# Reading a nanobody interface with an ANTAR domain-containing protein

The target, an ANTAR domain-containing protein from Intrasporangiaceae: MVAKQPRIEDEAHEPDLDTLRERADEAEVRASASDERAGAQNARVDRLEERVDIHEELIAELQAEGSLSRKHAANLEQALRSARLIGSAVGIVMANRRVSEDVAFRTLGRASQNTNVKLRLVAEEVVRTGDVSPLPEL

The starting binder, a nanobody (VHH): EVQLVESGGGLVQAGGSLRLFCAASGFTISNYLTAWLRQAPGKRREWVALISVSGIIFYADSVKDRFTISRDNAKNTVSLQMNSLKPEDTAIYFCARYKRLRFDLWGQGTQVTVSS

Here is the predicted structure of the unmutated complex.
């Protein structure tokens, strides 16, 4: 249940219908634009997730056939987990800054270089906080 | 007021061990990634070890298998156990907090000297 914000002013005054329609139209335009941007970013995230899922399936198939050692398989699984985390951070940057995937990735890379903190950990911090404001501008 | 204070440094012979402590005051240390860095005379500051909020740990290759970073939430500290010390480990050791994608808070450092 979403609590409505209380009106603190004169409730005896009712806005005319044209004013209410205009406010509703403006709100719908802003919501629609936001939804469109969110939808585009969700589609990019979904494509990244699908590519990661395909690679995980291939790794499992190779393991079942005995083509990979336990050590190599563990290394690949860790690399895929890191790629998923970095992909999530890229998606967050793309959505918040309205930039391309390449620009978002390079932004995270620069943040990593600025502090010599591995990209995975920069990505983890962005995913954990949802905050892109500390990231450099390109 | 927020601060980090390093302690536990000193003089030790090669092959010996030291344990460094980084005490946080004014904030909860486990809410941030904490790193140990060091600076030898005439050298650039280099990272040594770090521990993330989620507990992920990384070491520089030069100290891997000899140094161990750990965090004690009850004491609000991060520590660095340094074993099998070499003269090359001689440096001022600093702890630093990672916040908003930069190291925004540093201790004053503690000197570690490893003699032959």
């Amino acid at each position: 249940m979403v609590a409505k914000q209380p009106r603190i002013e004169d409730e005896a005054h009712e806005p005319d219908l044209d004013t209410l329609r205009e406010r509703a139209d403006e709100a719908e335009v802003r919501a629609s634009a936001s939804d469109e941007r969110a939808g585009a970013q969700n589609a990019r995230v979904d494509r990244l997730e699908e590519r990661v899922d395909i690679h995980e399936e291939l790794i499992a198939e190779l393991q079942a056939e005995g083509s990979l050692s336990r050590k190599h398989a563990a290394n690949l699984e860790q690399a895929l987990r890191s790629a998923r985390l970095i992909g999530s951070a890229v998606g967050i940057v793309m959505a918040n800054r309205r930039v391309s995937e390449d620009v978002a990735f390079r932004t995270l890379g620069r943040a990593s270089q600025n502090t010599n903190v591995k990209l995975r950990l920069v990505a983890e911090e962005v995913v954990r906080t949802g905050d892109v404001s500390p990231l450099p501008e390109l | 007021e927020v601060q980090l204070v390093e302690s536990g440094g000193g003089l030790v012979q090669a092959g010996g061990s030291l344990r460094l402590f980084c005490a946080a005051s004014g904030f909860t240390i486990s809410n941030y990634l904490t790193a140990w860095l060091r600076q030898a005379p005439g050298k650039r500051r280099e990272w040594v070890a770090l521990i993330s909020v989620s507990g992920i740990i990384f070491y520089a290759d030069s100290v891997k298998d000899r140094f161990t970073i750990s965090r004690d939430n009850a004491k609000n500290t991060v520590s660095l156990q340094m074993n099998s010390l070499k003269p090359e480990d001689t440096a001022i050791y600093f702890c630093a907090r990672y916040k908003r994608l930069r190291f925004d808070l540093w201790g004053q450092g503690t000197q570690v000297t490893v003699s032959s």

Numbering runs sequentially along each chain and follows no antibody scheme. Nothing here is measured in a lab: structures and outcomes alike are computed.

The site combines helical target residues (T115, L121, V122, E124, E125) with loop residues (V117, K118, D131, P134, L135). At the start, the binder's L33 in CDR1 and L50, I56 and F58 in CDR2 gather around target L121, while S54 hydrogen-bonds to target E124. In CDR3, Y98 and F103 rest against target T115 and V117, R100 forms a salt bridge with target D131, and L101 lies against target V122, E125, P134 and L135.

## 1. L50N

The L50N mutant is predicted to bind the target better than the starting design. In CDR2, leucine rests against target L121, whereas the polar asparagine only grazes it. Losing a hydrophobic contact does not explain a gain, but the whole pose shifts, so the benefit may lie in how the binder settles. L50N is carried forward.

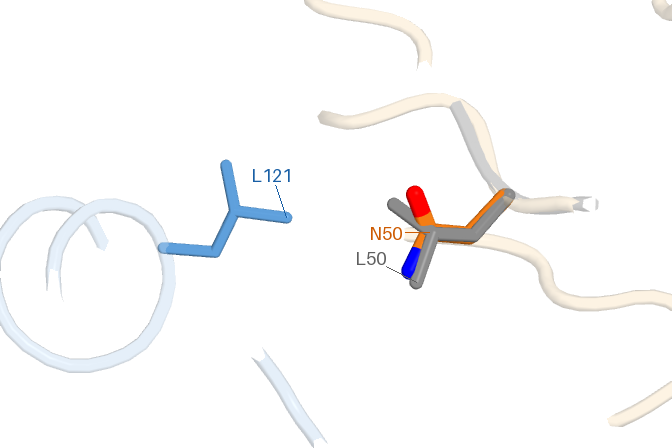
L50N beside target L121, with the old binder laid onto the new pose, the old side chain gray, the new one orange and target residues blue. Each close-up shows one of several predicted models, with close polar atoms joined by dashes; the text follows the consensus of the predictions, so the two can differ.

## 2. N50K

Think of N50K as a large downgrade to predicted binding against the best design so far. Asparagine brushes target L121, but with lysine the complex cannot be modelled reliably. A positive charge may be unwelcome near hydrophobic L121 and the target's own K118. N50 stays.

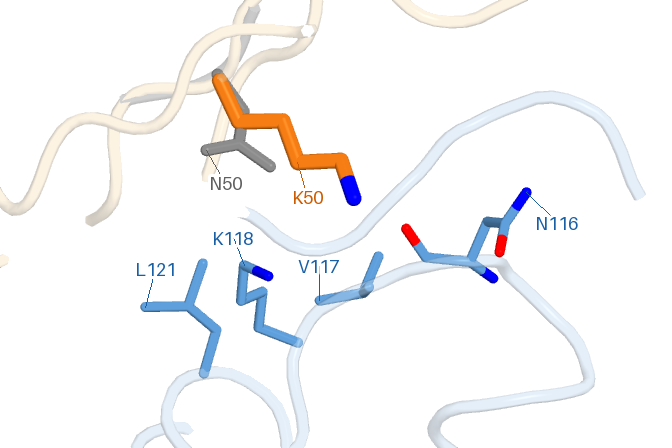
N50K laid onto the earlier pose, with target N116, V117, K118 and L121.

## 3. L101F

With L101F, the binder is expected to hold the target far more loosely than the best design so far. This CDR3 leucine touches target E125, P134 and L135, while the mutant has no trustworthy placement and so no contacts to interpret. The rigid ring may not fit the interface as it is currently arranged. L101 stays.

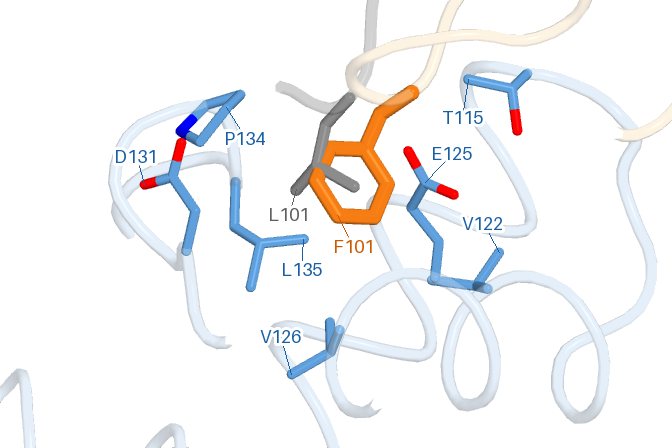
L101F with target V122, E125, P134, L135 and their neighbours.

## 4. F58E/Y98W

F58E/Y98W is likely beneficial for binding, by prediction, relative to the best design so far. In CDR2, F58 touches target P6, K118 and L121, and glutamate keeps only K118, whose charge it complements. In CDR3, tryptophan keeps tyrosine's contacts with target T115 and V117, adds a hydrogen bond to T115, and reaches L121, V122 and E125.

The broad indole ring plausibly covers this surface better, but the swaps arrive together and the pose shifts, so neither can take the credit alone. Both are kept.

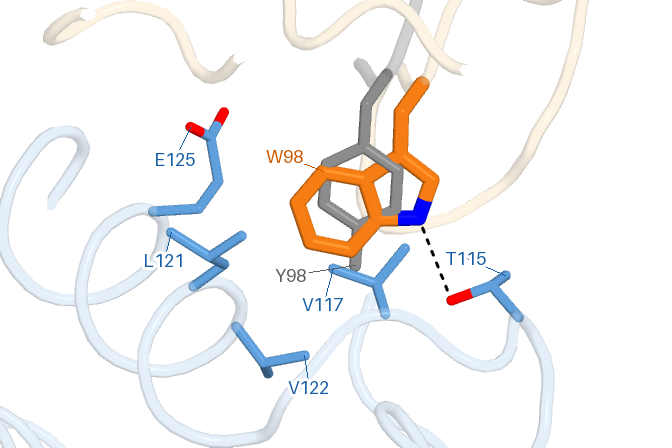
The Y98W swap with target T115, V117, L121, V122 and E125.

## 5. F103Y

The F103Y mutant is a better predicted binder than the best design so far. Phenylalanine in CDR3 lies against target T115 and V117. Tyrosine gives up V117 but stays on T115 and hydrogen-bonds to its backbone, so the added hydroxyl probably helps anchor the ring.

Elsewhere, binder L33 moves from target L121 to V117, S52 comes against L121, and S54 loses its hydrogen bond to target E124. F103Y is carried forward.

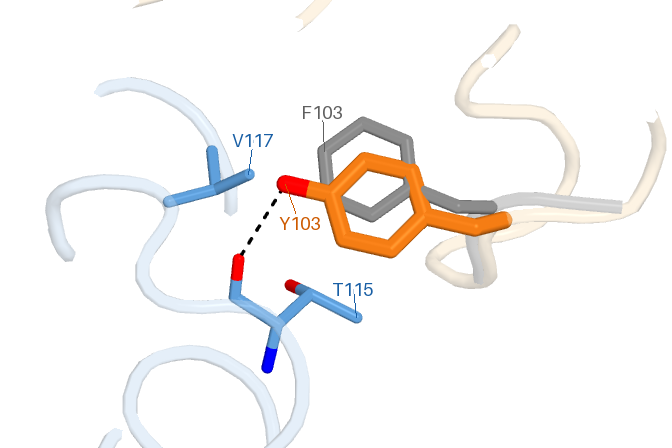
F103Y with target T115 and V117.

## 6. S54D

S54D counts as a downgrade to computed binding against the best design so far. The CDR2 serine only skims target E124, and aspartate forms a salt bridge with target R120. That sounds attractive, but it also brings a negative charge near E124, which may cost more than the bridge returns. S54 stays.

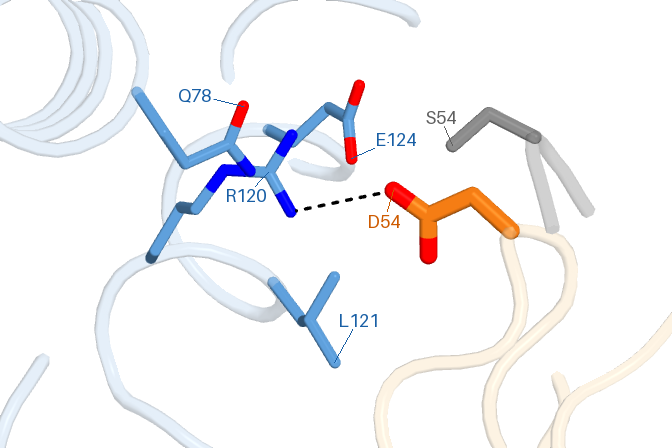
S54D with target Q78, R120, L121 and E124.

## 7. S54R

With S54R, the binder is predicted to hold the target about as tightly as the best design so far. Arginine turns serine's faint contact with target E124 into a salt bridge. The charges match, but shedding water and fixing a long, flexible side chain may cancel the reward. The swap is not adopted.

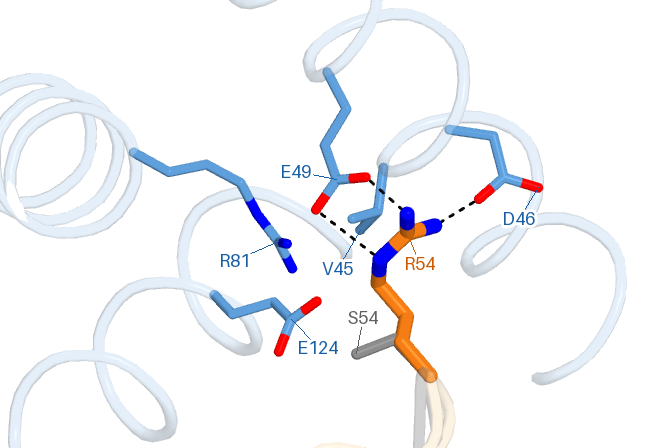
S54R, with the old binder laid onto the new pose, among target V45, D46, E49, R81 and E124.

## 8. Y103L

Y103L is predicted to be highly detrimental to binding relative to the best design so far. Tyrosine rests on target T115 and hydrogen-bonds to its backbone, whereas the leucine mutant finds no dependable binding arrangement. Leucine has neither the flat ring nor the hydroxyl, which suggests that hydrophobicity alone is insufficient here. Y103 stays.

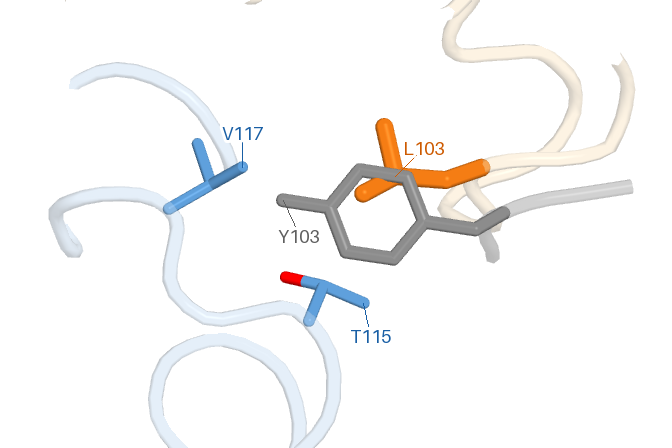
Y103L with target T115 and V117.

## 9. S52I

The S52I mutant is a far worse predicted binder than the best design so far. Both serine and isoleucine at this CDR2 position touch target L121, so the contacts do not explain the drop. One possibility is that the bulkier, branched side chain crowds the interface or strains its own loop. S52 stays.

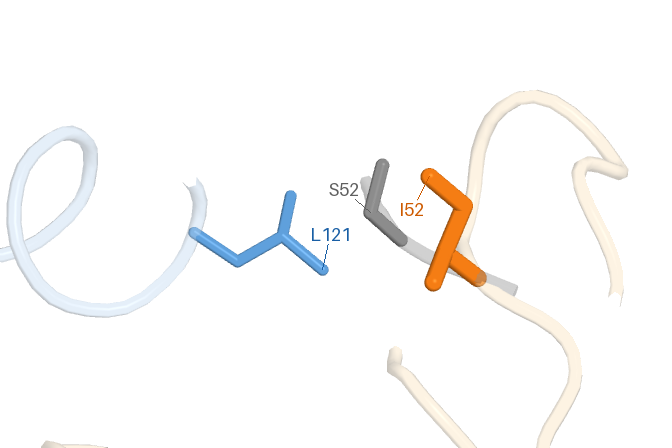
S52I beside target L121.

## 10. L101F

Think of L101F, this time, as an upgrade to predicted binding over the best design so far. Leucine now touches target V122, E125, P134 and L135, and phenylalanine keeps them all while reaching V126. The ring appears to fill this largely hydrophobic patch more completely. Elsewhere, binder S54 regains its hydrogen bond to target E124, and R100 loses one to target S133.

The same swap fares very badly in mutant 3. Since then, F58E/Y98W and F103Y have entered and the pose has shifted, which may have made room. A swap's effect depends on the design around it. L101F is carried forward.

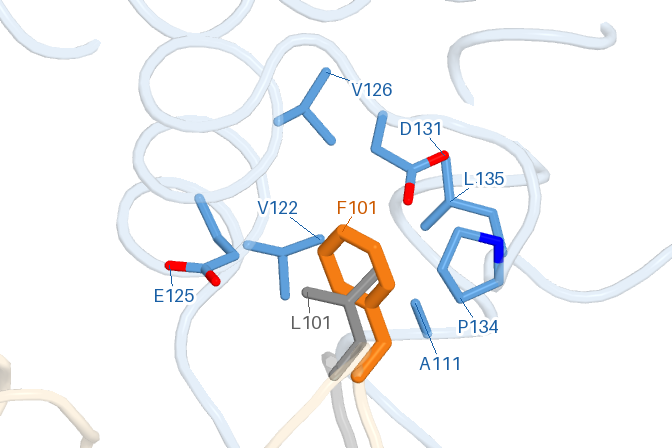
L101F with target V122, E125, V126, P134, L135 and their neighbours.

## 11. S54N

With S54N, the expected grip on the target is about as tight as that of the best design so far. Asparagine preserves serine's hydrogen bond to target E124 and leans on that residue a little more. Either neutral polar side chain seems to do the job, and S54 stays.

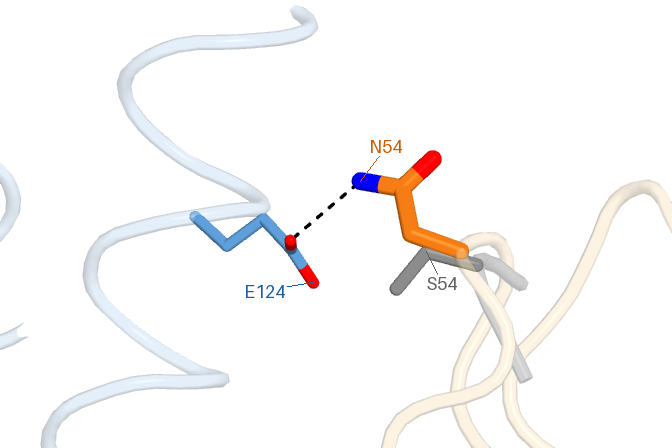
S54N beside target E124.

## 12. W98S

W98S is expected to harm binding severely relative to the best design so far. Tryptophan hydrogen-bonds to target T115 and spans T115, V117, V122 and E125; with serine, no credible complex emerges. Such a small side chain presumably leaves that surface uncovered. This supports a large ring here, though it does not separate the swaps of mutant 4. W98 stays.

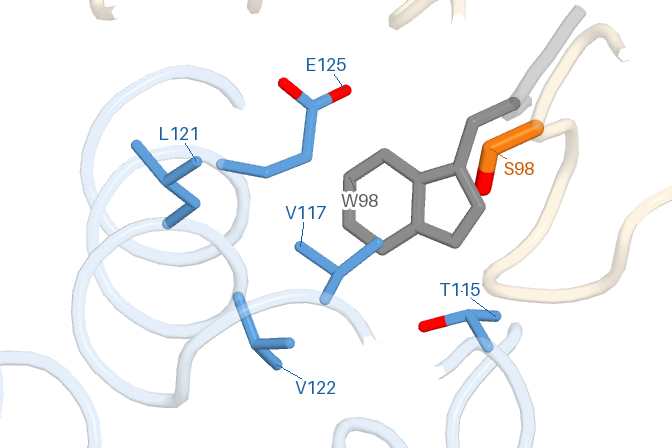
W98S with target T115, V117, L121, V122 and E125.

## 13. Y103S

The Y103S mutant is predicted to bind far worse than the best design so far. Its position on the target is too uncertain to read. Serine retains a hydroxyl, but probably cannot reach the T115 backbone or cover T115 as tyrosine does. Together with Y103L, this points to the ring as the foundation and the hydroxyl as a bonus. Y103 stays.

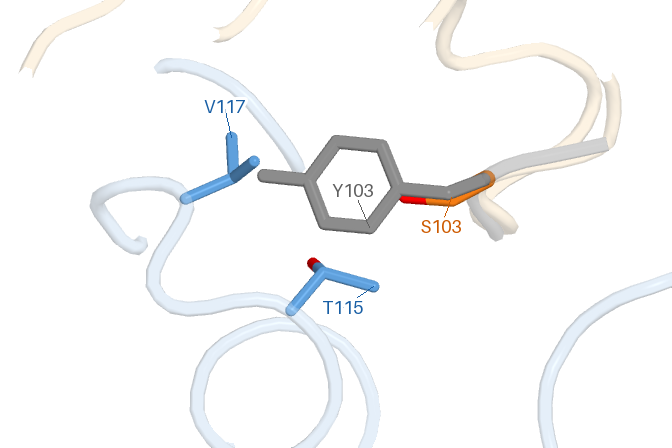
Y103S laid onto the earlier pose, with target T115 and V117.

## 14. N50Y

N50Y amounts to a neutral swap for predicted binding against the best design so far. Asparagine lightly brushes target N116, V117 and L121. Tyrosine sits against V117 and L121 and hydrogen-bonds to the backbone of target K118, but binder S54 loses its bond to E124, so gains and losses may cancel. Since a large ring fits, lysine's earlier trouble more likely reflects charge than size. N50 stays.

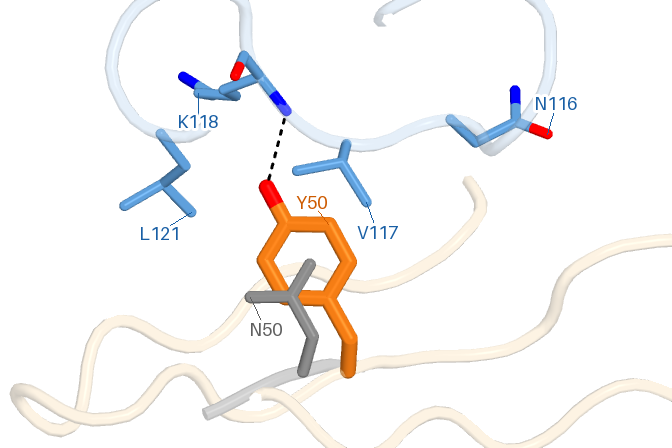
N50Y with target N116, V117, K118 and L121.

## 15. F101S

With F101S, the modelled binder holds the target far more loosely than the best design so far. The ring's contacts with target V122, E125, V126, P134 and L135 give way to hydrogen bonds from the backbone of binder S101 and R100 to E125. These apparently cannot replace the buried hydrophobic surface. F101 stays.

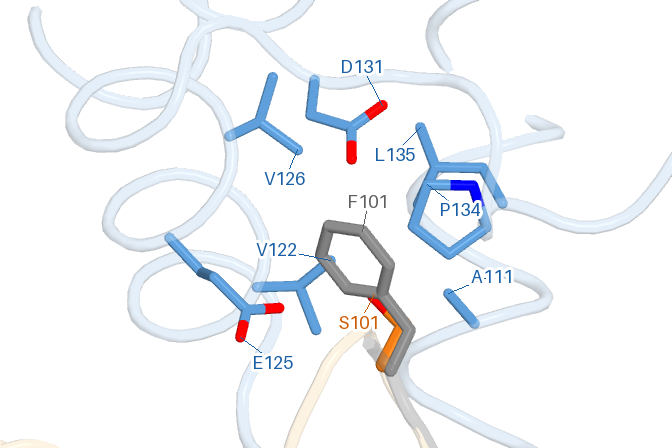
F101S with target V122, E125, V126, P134, L135 and their neighbours.

## 16. I56M

I56M is predicted to be roughly neutral for binding relative to the best design so far. Isoleucine in CDR2 touches target R120 and L121, while the more flexible methionine keeps only L121. The R120 contact therefore seems to contribute little. The swap is not adopted.

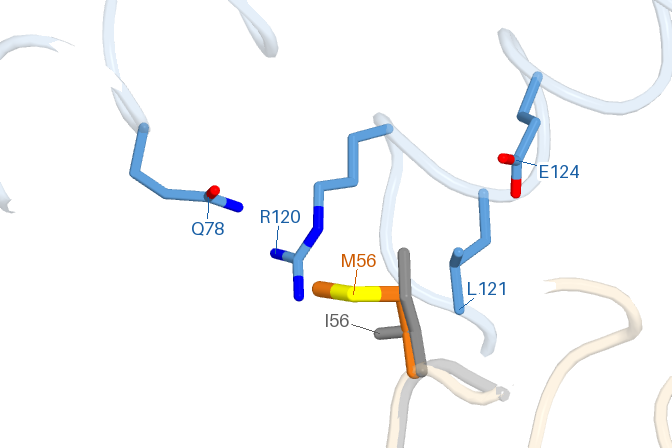
I56M with target Q78, R120, L121 and E124.

## 17. I56T

The I56T mutant is about as good a predicted binder as the best design so far. Threonine also lets go of target R120 and stays against L121. A smaller, partly polar side chain serving equally well suggests a forgiving position. I56 stays.

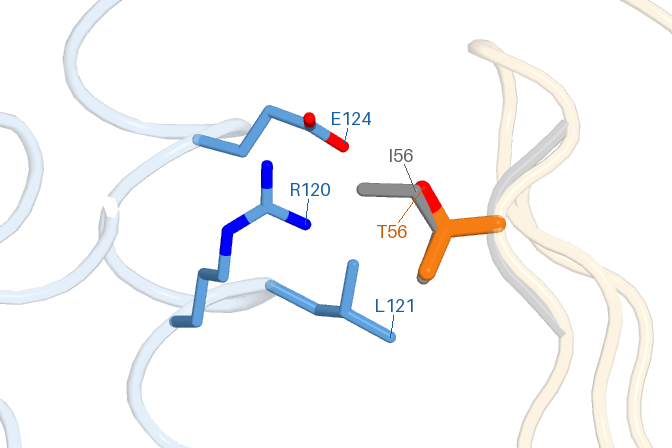
I56T, with the old binder laid onto the new pose, beside target R120, L121 and E124.

## 18. F101V

Think of F101V as a large downgrade to predicted binding against the best design so far. Of the ring's partners, target V122, E125, V126, P134 and L135, valine retains only L135. Binder R100 gains a hydrogen bond from its backbone to target E125, and R102 gains one to the backbone of P134, but S54 loses E124 and I56 loses L121. Valine is hydrophobic yet seems too short to span the patch. F101 stays.

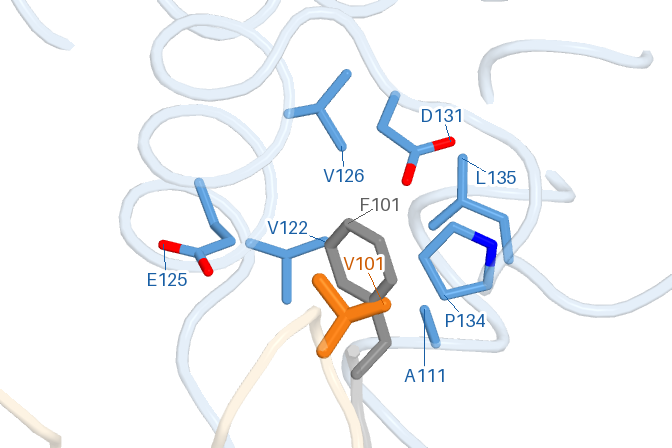
F101V with target V122, E125, V126, P134, L135 and their neighbours.

## What this target wants

The best design overall is mutant 10, carrying L50N/F58E/Y98W/L101F/F103Y. It is predicted to bind far better than the start, with a confidently modelled interface.

Its sequence: EVQLVESGGGLVQAGGSLRLFCAASGFTISNYLTAWLRQAPGKRREWVANISVSGIIEYADSVKDRFTISRDNAKNTVSLQMNSLKPEDTAIYFCARWKRFRYDLWGQGTQVTVSS

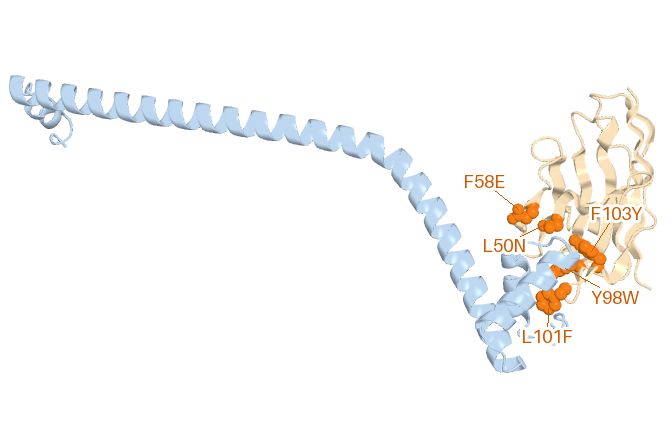
The final complex, with the target pale blue, the binder pale orange and side chains that differ from the start as orange spheres.

The predictions favor an interface carried by aromatic residues in CDR3. Position 98 suits tryptophan, spanning target T115, V117, V122 and E125. Position 103 suits tyrosine, resting on T115 and bonding to its backbone. Position 101 suits phenylalanine against target V122, V126, P134 and L135, but only once the other retained swaps are present. Beside them, binder R100 keeps its salt bridge to target D131, although no mutant tests it.

In CDR2, the predictions favor a small serine at 52 against target L121 and an uncharged residue at 50, where asparagine and tyrosine do about equally well. Position 54 accepts serine, asparagine or arginine facing target E124, and position 56 accepts isoleucine, methionine or threonine. E58 sits against target K118, with its separate value unknown.

The changes to avoid, on these predictions, are trading the CDR3 rings for small or aliphatic side chains, and placing lysine at 50, isoleucine at 52 or aspartate at 54. New salt bridges at 54 bring no computed gain, and backbone hydrogen bonds do not make up for a lost ring at 101.